Scientist: The target is the ribosomal silencing factor RsfS: MEINGEELARLITKAADDKKALDINILDLRGISILADYFVICSGKTEIQVKAIARAITGEVEEELDIELKRKEGMDQAKWVLLDYADVIVHIFQQEEREFYELERLWGDAKEVTWES

The starting minibinder is: ESLLELMQRGPPPGGEEAFGVFVKRFRALGQEQIESSDSPERLLVAARTLDRVLGPAGVEPMAAVLRRAEAVDPDDPDTRDVRELLEAVARQ

Colleague: All structures and outcomes here come from computation, not from experiment.

Scientist: In helix 3, binder T49 touches target I34 and L35 and hydrogen-bonds to the I34 backbone. After T49I, how well does this binder bind?

Colleague: Far less well, by prediction, so the starting design remains our reference. The variant cannot be placed reliably on the target. Isoleucine is larger and lacks threonine's hydroxyl, which may explain the loss.

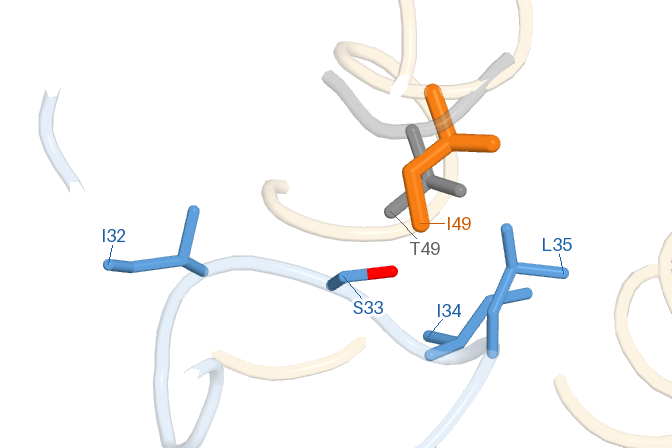
T49I laid onto the earlier pose near target I34 and L35, with the old side chain gray, the new one orange and target residues blue. In every panel, a dashed line is a polar contact in that particular model; the description keeps to bonds found in a majority of the models.

Scientist: Binder L6, in helix 1, rests against target F100 and Y101, and binder F26, in helix 2, against I34 and L35. Would L6R with F26L help or hurt the interaction?

Colleague: It is predicted to help greatly, and this becomes the reference. R6 forms a salt bridge with target E102 and hydrogen-bonds to the F100 backbone, while L26 keeps both hydrophobic partners. Charge pairing or a better-fitting leucine could be responsible; this trial cannot separate them.

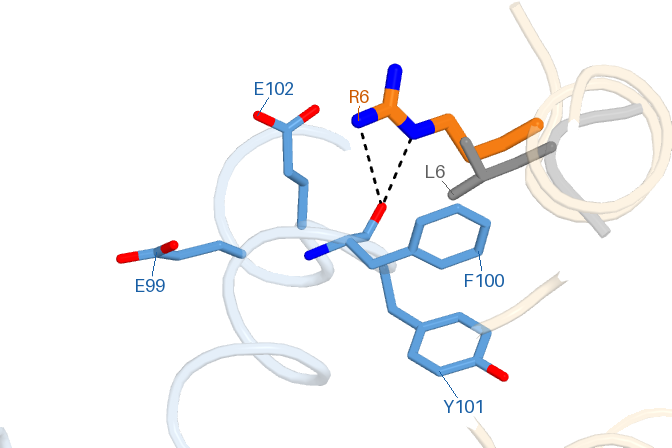
L6R beside target F100, Y101 and E102.

Scientist: Binder loop residue G15 grazes target K79, W80 and Y101, while R42 in helix 3 grazes target S33 and I34. Would G15A with R42Y hurt the binder's grip?

Colleague: Yes, predicted binding weakens sharply. A15 meets target W80 and Y101, and Y42 meets target I34, but binder G14 loses its backbone hydrogen bond to Y101. The loop may need glycine's flexibility, though either replacement could be at fault.

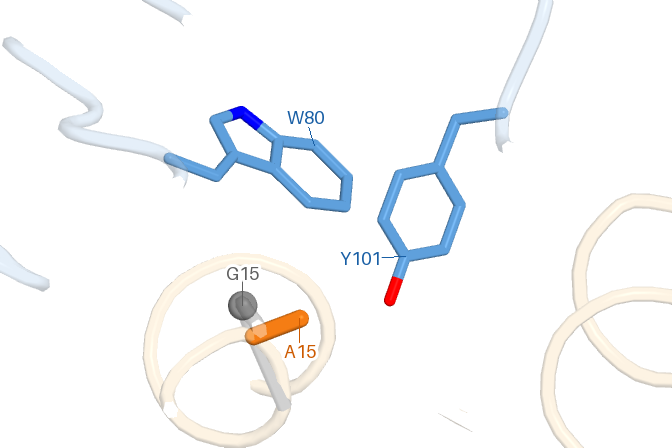
G15A beside target W80 and Y101.

Scientist: Binder E16, in helix 2, brushes target Y101. Binder R52, in helix 3, contacts target L106 and W107, hydrogen-bonds to the L106 backbone and forms a salt bridge with D109. What does E16K with R52Q do to the strength of the complex?

Colleague: Nothing notable is predicted, so the reference stays. K16 remains peripheral. Q52 trades the salt bridge for a hydrogen bond to target W107 and keeps the other contacts, suggesting the charge is dispensable.

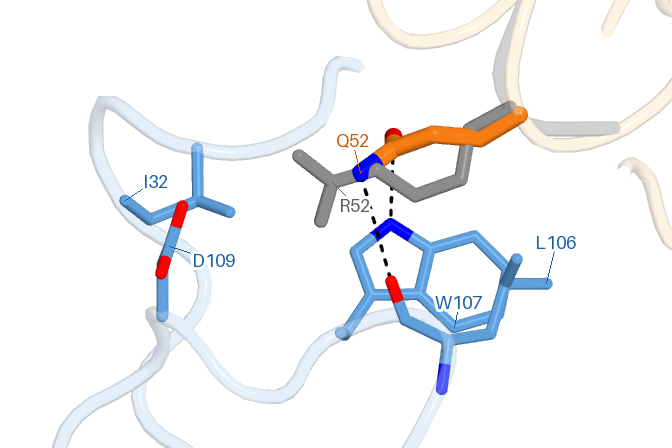
R52Q beside target L106, W107 and D109.

Scientist: Binder L26 lies against target I34 and L35, and binder R52 against L106, W107 and D109. How well does the design bind after L26M with R52W?

Colleague: Much less well, the predictions say. M26 keeps only target L35, while W52 contacts target R105 and L106, giving up W107 and D109. Losing hydrophobic contact at either site could explain it.

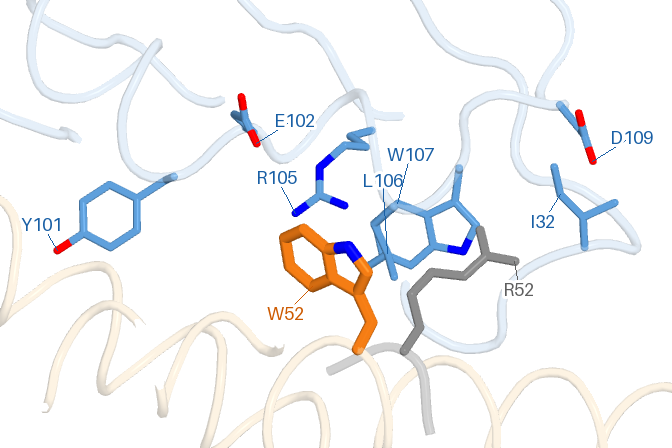
R52W near target R105, L106, W107 and D109.

Scientist: Binder P13, in the loop, touches target E96, E97 and F100. Binder T49 sits against target S33, I34 and L35, bonded to the I34 backbone. Would P13Q with T49Y help or hurt?

Colleague: It is expected to hurt badly. Q13 hardly reaches the target, and Y49 contacts target S33 and W107 without the backbone bond. The ring is probably too large for threonine's place, though the loop change may contribute.

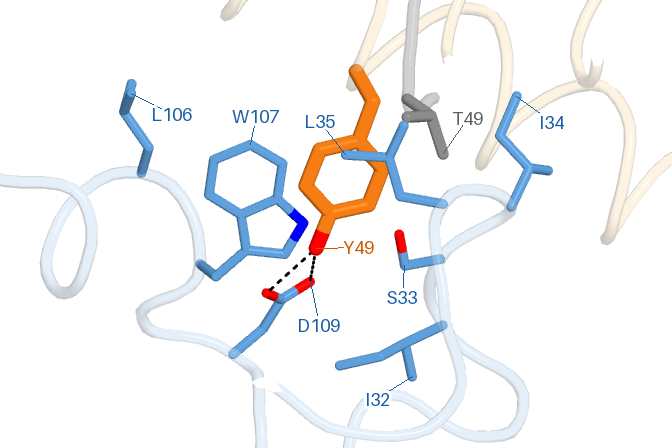
T49Y near target S33, I34, L35 and W107.

Scientist: Binder R42 only skims target S33 and I34. Would R42Q loosen the binder's hold?

Colleague: No, predicted binding holds steady, and the reference is unchanged. Q42 makes no lasting target contact, so the arginine seems to contribute little.

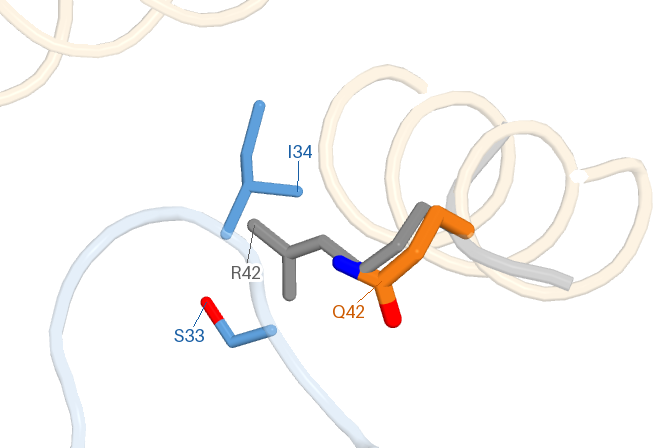
R42Q near target S33 and I34.

Scientist: Binder R52 lies along target L106 and W107 and pairs with D109. What does R52V do to the complex?

Colleague: Its computed strength barely moves, so R52 stays. Valine loses the salt bridge and the hydrogen bond but still touches target L106 and W107. Glutamine keeps both neighbours too and tryptophan does not, suggesting that this packing is what counts.

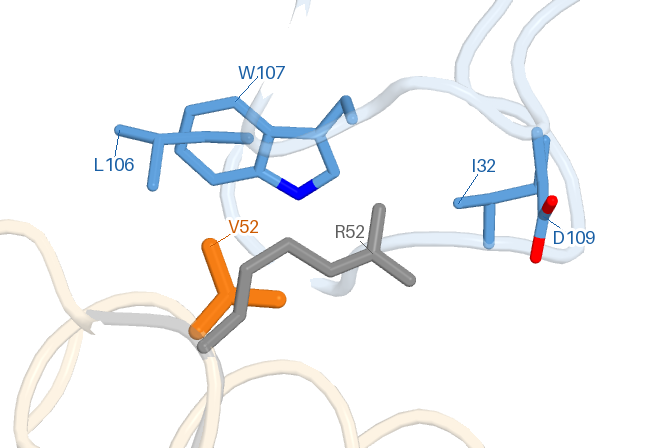
R52V beside target L106, W107 and D109.

Scientist: In helix 2, binder E17 sits near the like-charged target E73, and binder F22 nestles among target L35, F39, L82, H91 and W107. After E17T with F22G, how good is binding?

Colleague: Far poorer, as modelled. Neither new residue keeps a steady target contact. Removing the ring probably leaves a hydrophobic hollow empty, outweighing any relief of charge repulsion, although the two effects are not separated.

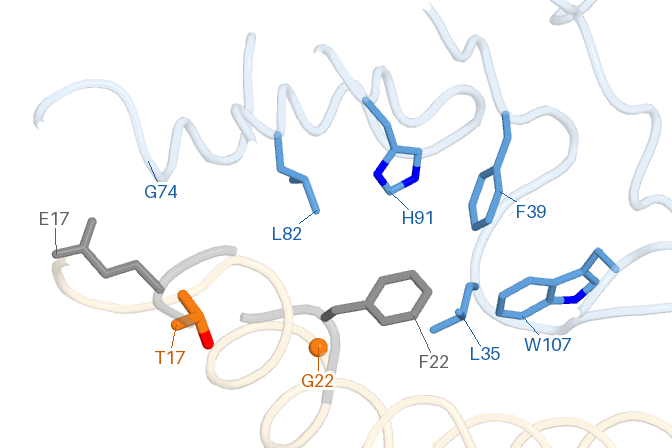
F22G and E17T near target L35, F39, G74, L82, H91 and W107.

Scientist: Binder L26 covers target I34 and L35. Would L26R alone help or hurt?

Colleague: It hurts predicted binding severely. R26 keeps target L35 but loses I34, as methionine does. A long, charged side chain seems poorly suited to this nonpolar patch.

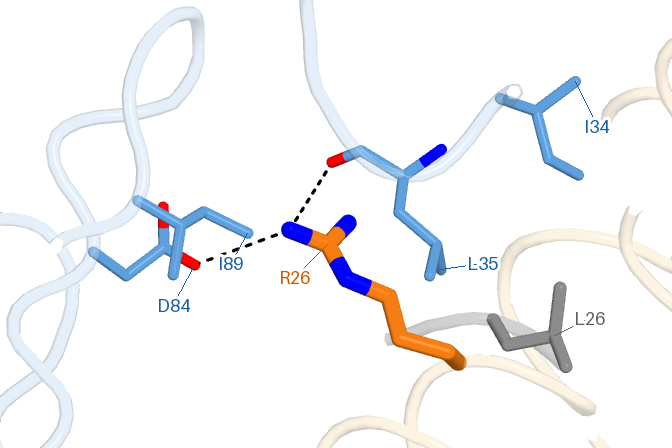
L26R near target I34, L35, D84 and I89.

Scientist: Binder P12, in the loop, leans on target F100. Would P12F weaken the grip?

Colleague: No, binding is expected to stay about level, and the reference keeps proline. F12 also contacts target F100, so the larger ring apparently adds nothing useful.

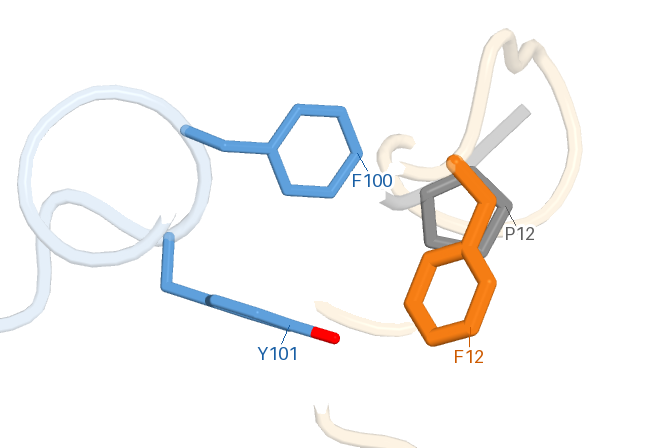
P12F beside target F100 and Y101.

Scientist: Binder F22 occupies the site lined by target L35, F39, L82, H91 and W107. What does F22R do to the strength of the complex?

Colleague: It weakens it greatly in the predictions. R22 instead contacts target E73 and W80 and hydrogen-bonds to the W80 backbone. The largely hydrophobic site probably cannot accommodate the charge and goes unfilled.

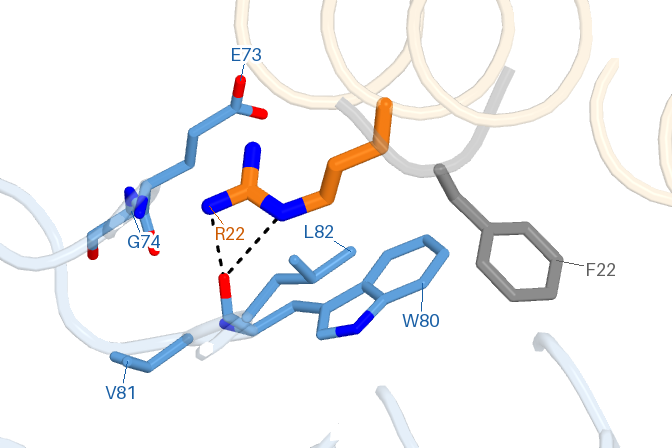
F22R, with the old binder laid onto the new pose, near target E73, W80 and L82.

Scientist: Binder P13 meets target E96, E97 and F100. After P13A, how well does this binder bind?

Colleague: About as well as before, by prediction, so the reference stands. A13 only brushes target K79 and E97. Proline's contacts thus look expendable, which points to T49Y as the likelier cause of the drop when paired with P13Q.

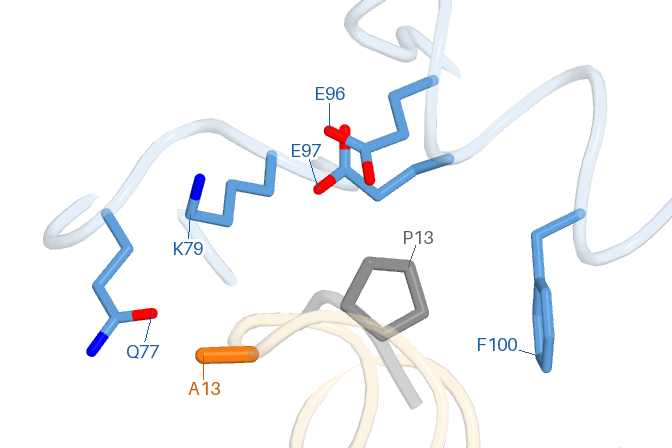
P13A near target K79, E96, E97 and F100.

Scientist: Binder G30, in helix 2, scarcely reaches target I34. Would G30A help or hurt the interaction?

Colleague: It is predicted to help, and A30 joins the reference. It still only grazes I34, but binder R25 gains packing against target L35 and D84 and no longer sits close to the like-charged R71. Alanine may steady the helix; its own contacts do not explain the gain.

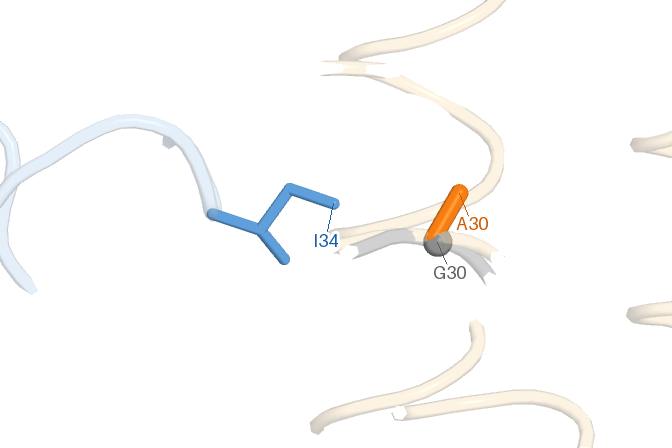
G30A near target I34.

Scientist: In helix 2, binder V21 touches target R71 and E73, while binder F22 touches L35, F39, L82, H91 and W107. Would V21A with F22L hurt the binder's grip?

Colleague: No, modelled binding improves, and both replacements enter the reference. A21 contacts target E73 and L82, L22 contacts target L35 and L82, and binder E17 gains a hydrogen bond to the target G74 backbone. Smaller side chains may let the helix settle while position 22 stays hydrophobic, but neither earns the credit alone.

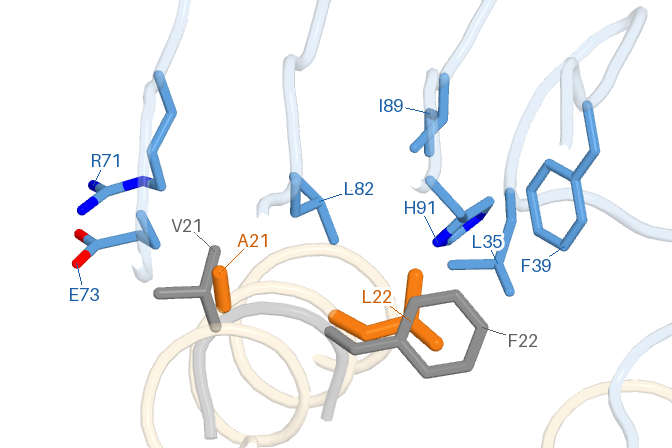
F22L and V21A near target L35, F39, R71, E73, L82 and H91.

Scientist: Binder A18, also in helix 2, sits against target W80. What does A18W do to the complex?

Colleague: It is computed to weaken it sharply. W18 reaches target E73, W80, L82 and H91, but the hydrogen bonds from binder G14 to target Y101 and binder E17 to target G74 disappear. The bulky ring probably wedges the neighbouring surfaces apart.

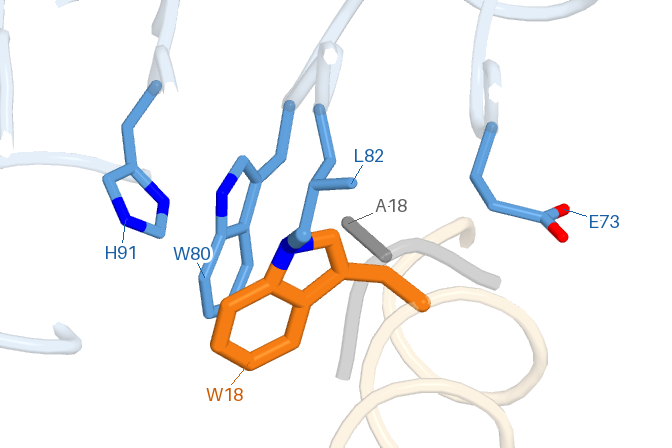
A18W among target E73, W80, L82 and H91.

Scientist: Binder G15 lightly touches target K79, W80 and Y101, and binder F19, in helix 2, rests on W80. How well does the design bind after G15R with F19R?

Colleague: Far less well, according to the predictions. R15 contacts target Y101 and forms a salt bridge with E97, but presses against the positive K79, while R19 nearly loses target W80. Binder G14 loses its hydrogen bond, as in the G15A trial, so loop distortion is plausible, as is the cost of lost aromatic packing.

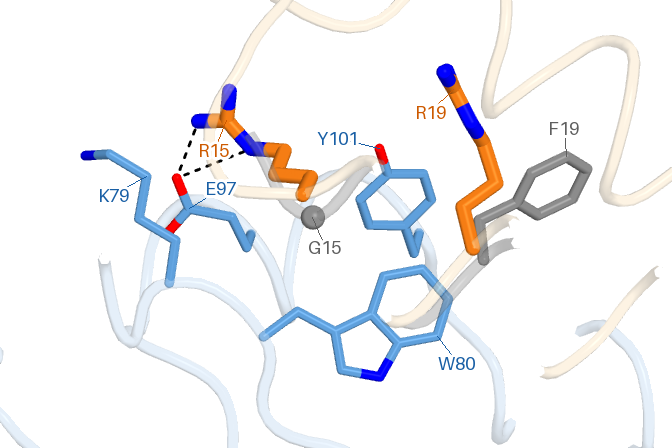
G15R and F19R near target K79, W80, E97 and Y101.

Scientist: In helix 3, binder V45 lies along target G31 through I34, and binder T49 touches target I34 and L35, bonding to the I34 backbone. Would V45A with T49H help or hurt?

Colleague: It is expected to hurt a great deal. A45 retains only glancing contact. H49 hydrogen-bonds to target S33 and W107 but loses I34. That fits a need for threonine's size and hydroxyl, though lost valine packing may also matter.

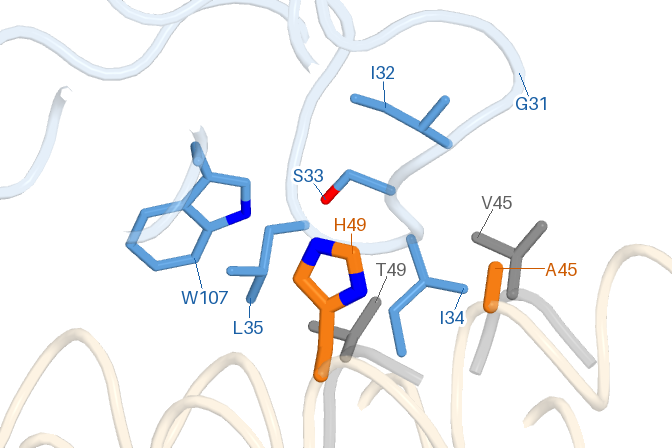
T49H and V45A near target G31, I32, S33, I34, L35 and W107.

Scientist: Which design ranks best overall?

Colleague: The one carrying L6R, V21A, F22L, F26L and G30A, predicted to bind far better than the start, with a confidently modelled interface: ESLLERMQRGPPPGGEEAFGALVKRLRALAQEQIESSDSPERLLVAARTLDRVLGPAGVEPMAAVLRRAEAVDPDDPDTRDVRELLEAVARQ

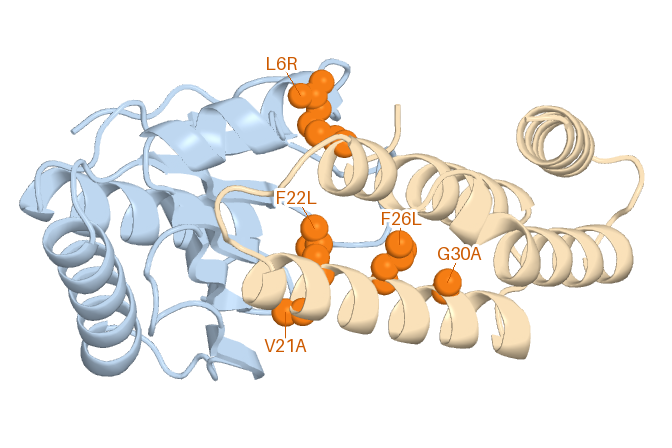
The whole final complex, with the target pale blue, the binder pale orange and side chains that differ from the start as orange spheres.

Scientist: What does this target want from a binder?

Colleague: The predictions favor moderately sized hydrophobic side chains against target I34, L35 and L82, supplied by binder L22, L26, L29 and V45, with alanine at binder positions 18, 21 and 30. Polar contacts surround these in the best design: binder T49 to the target I34 backbone, binder R25 to target D84 and binder R6 to target E102. Some of these residues change only in pairs, and R25 and L29 are never varied.

The predictions also favor keeping binder G15 and F19 beside target W80, and a side chain at 52 that reaches both target L106 and W107, charged or not. Binder positions 12, 13 and 42 tolerate some change. What they disfavor is arginine at 22 or 26, bulk at 18 or 49, and probably stripping away the side chain at 22.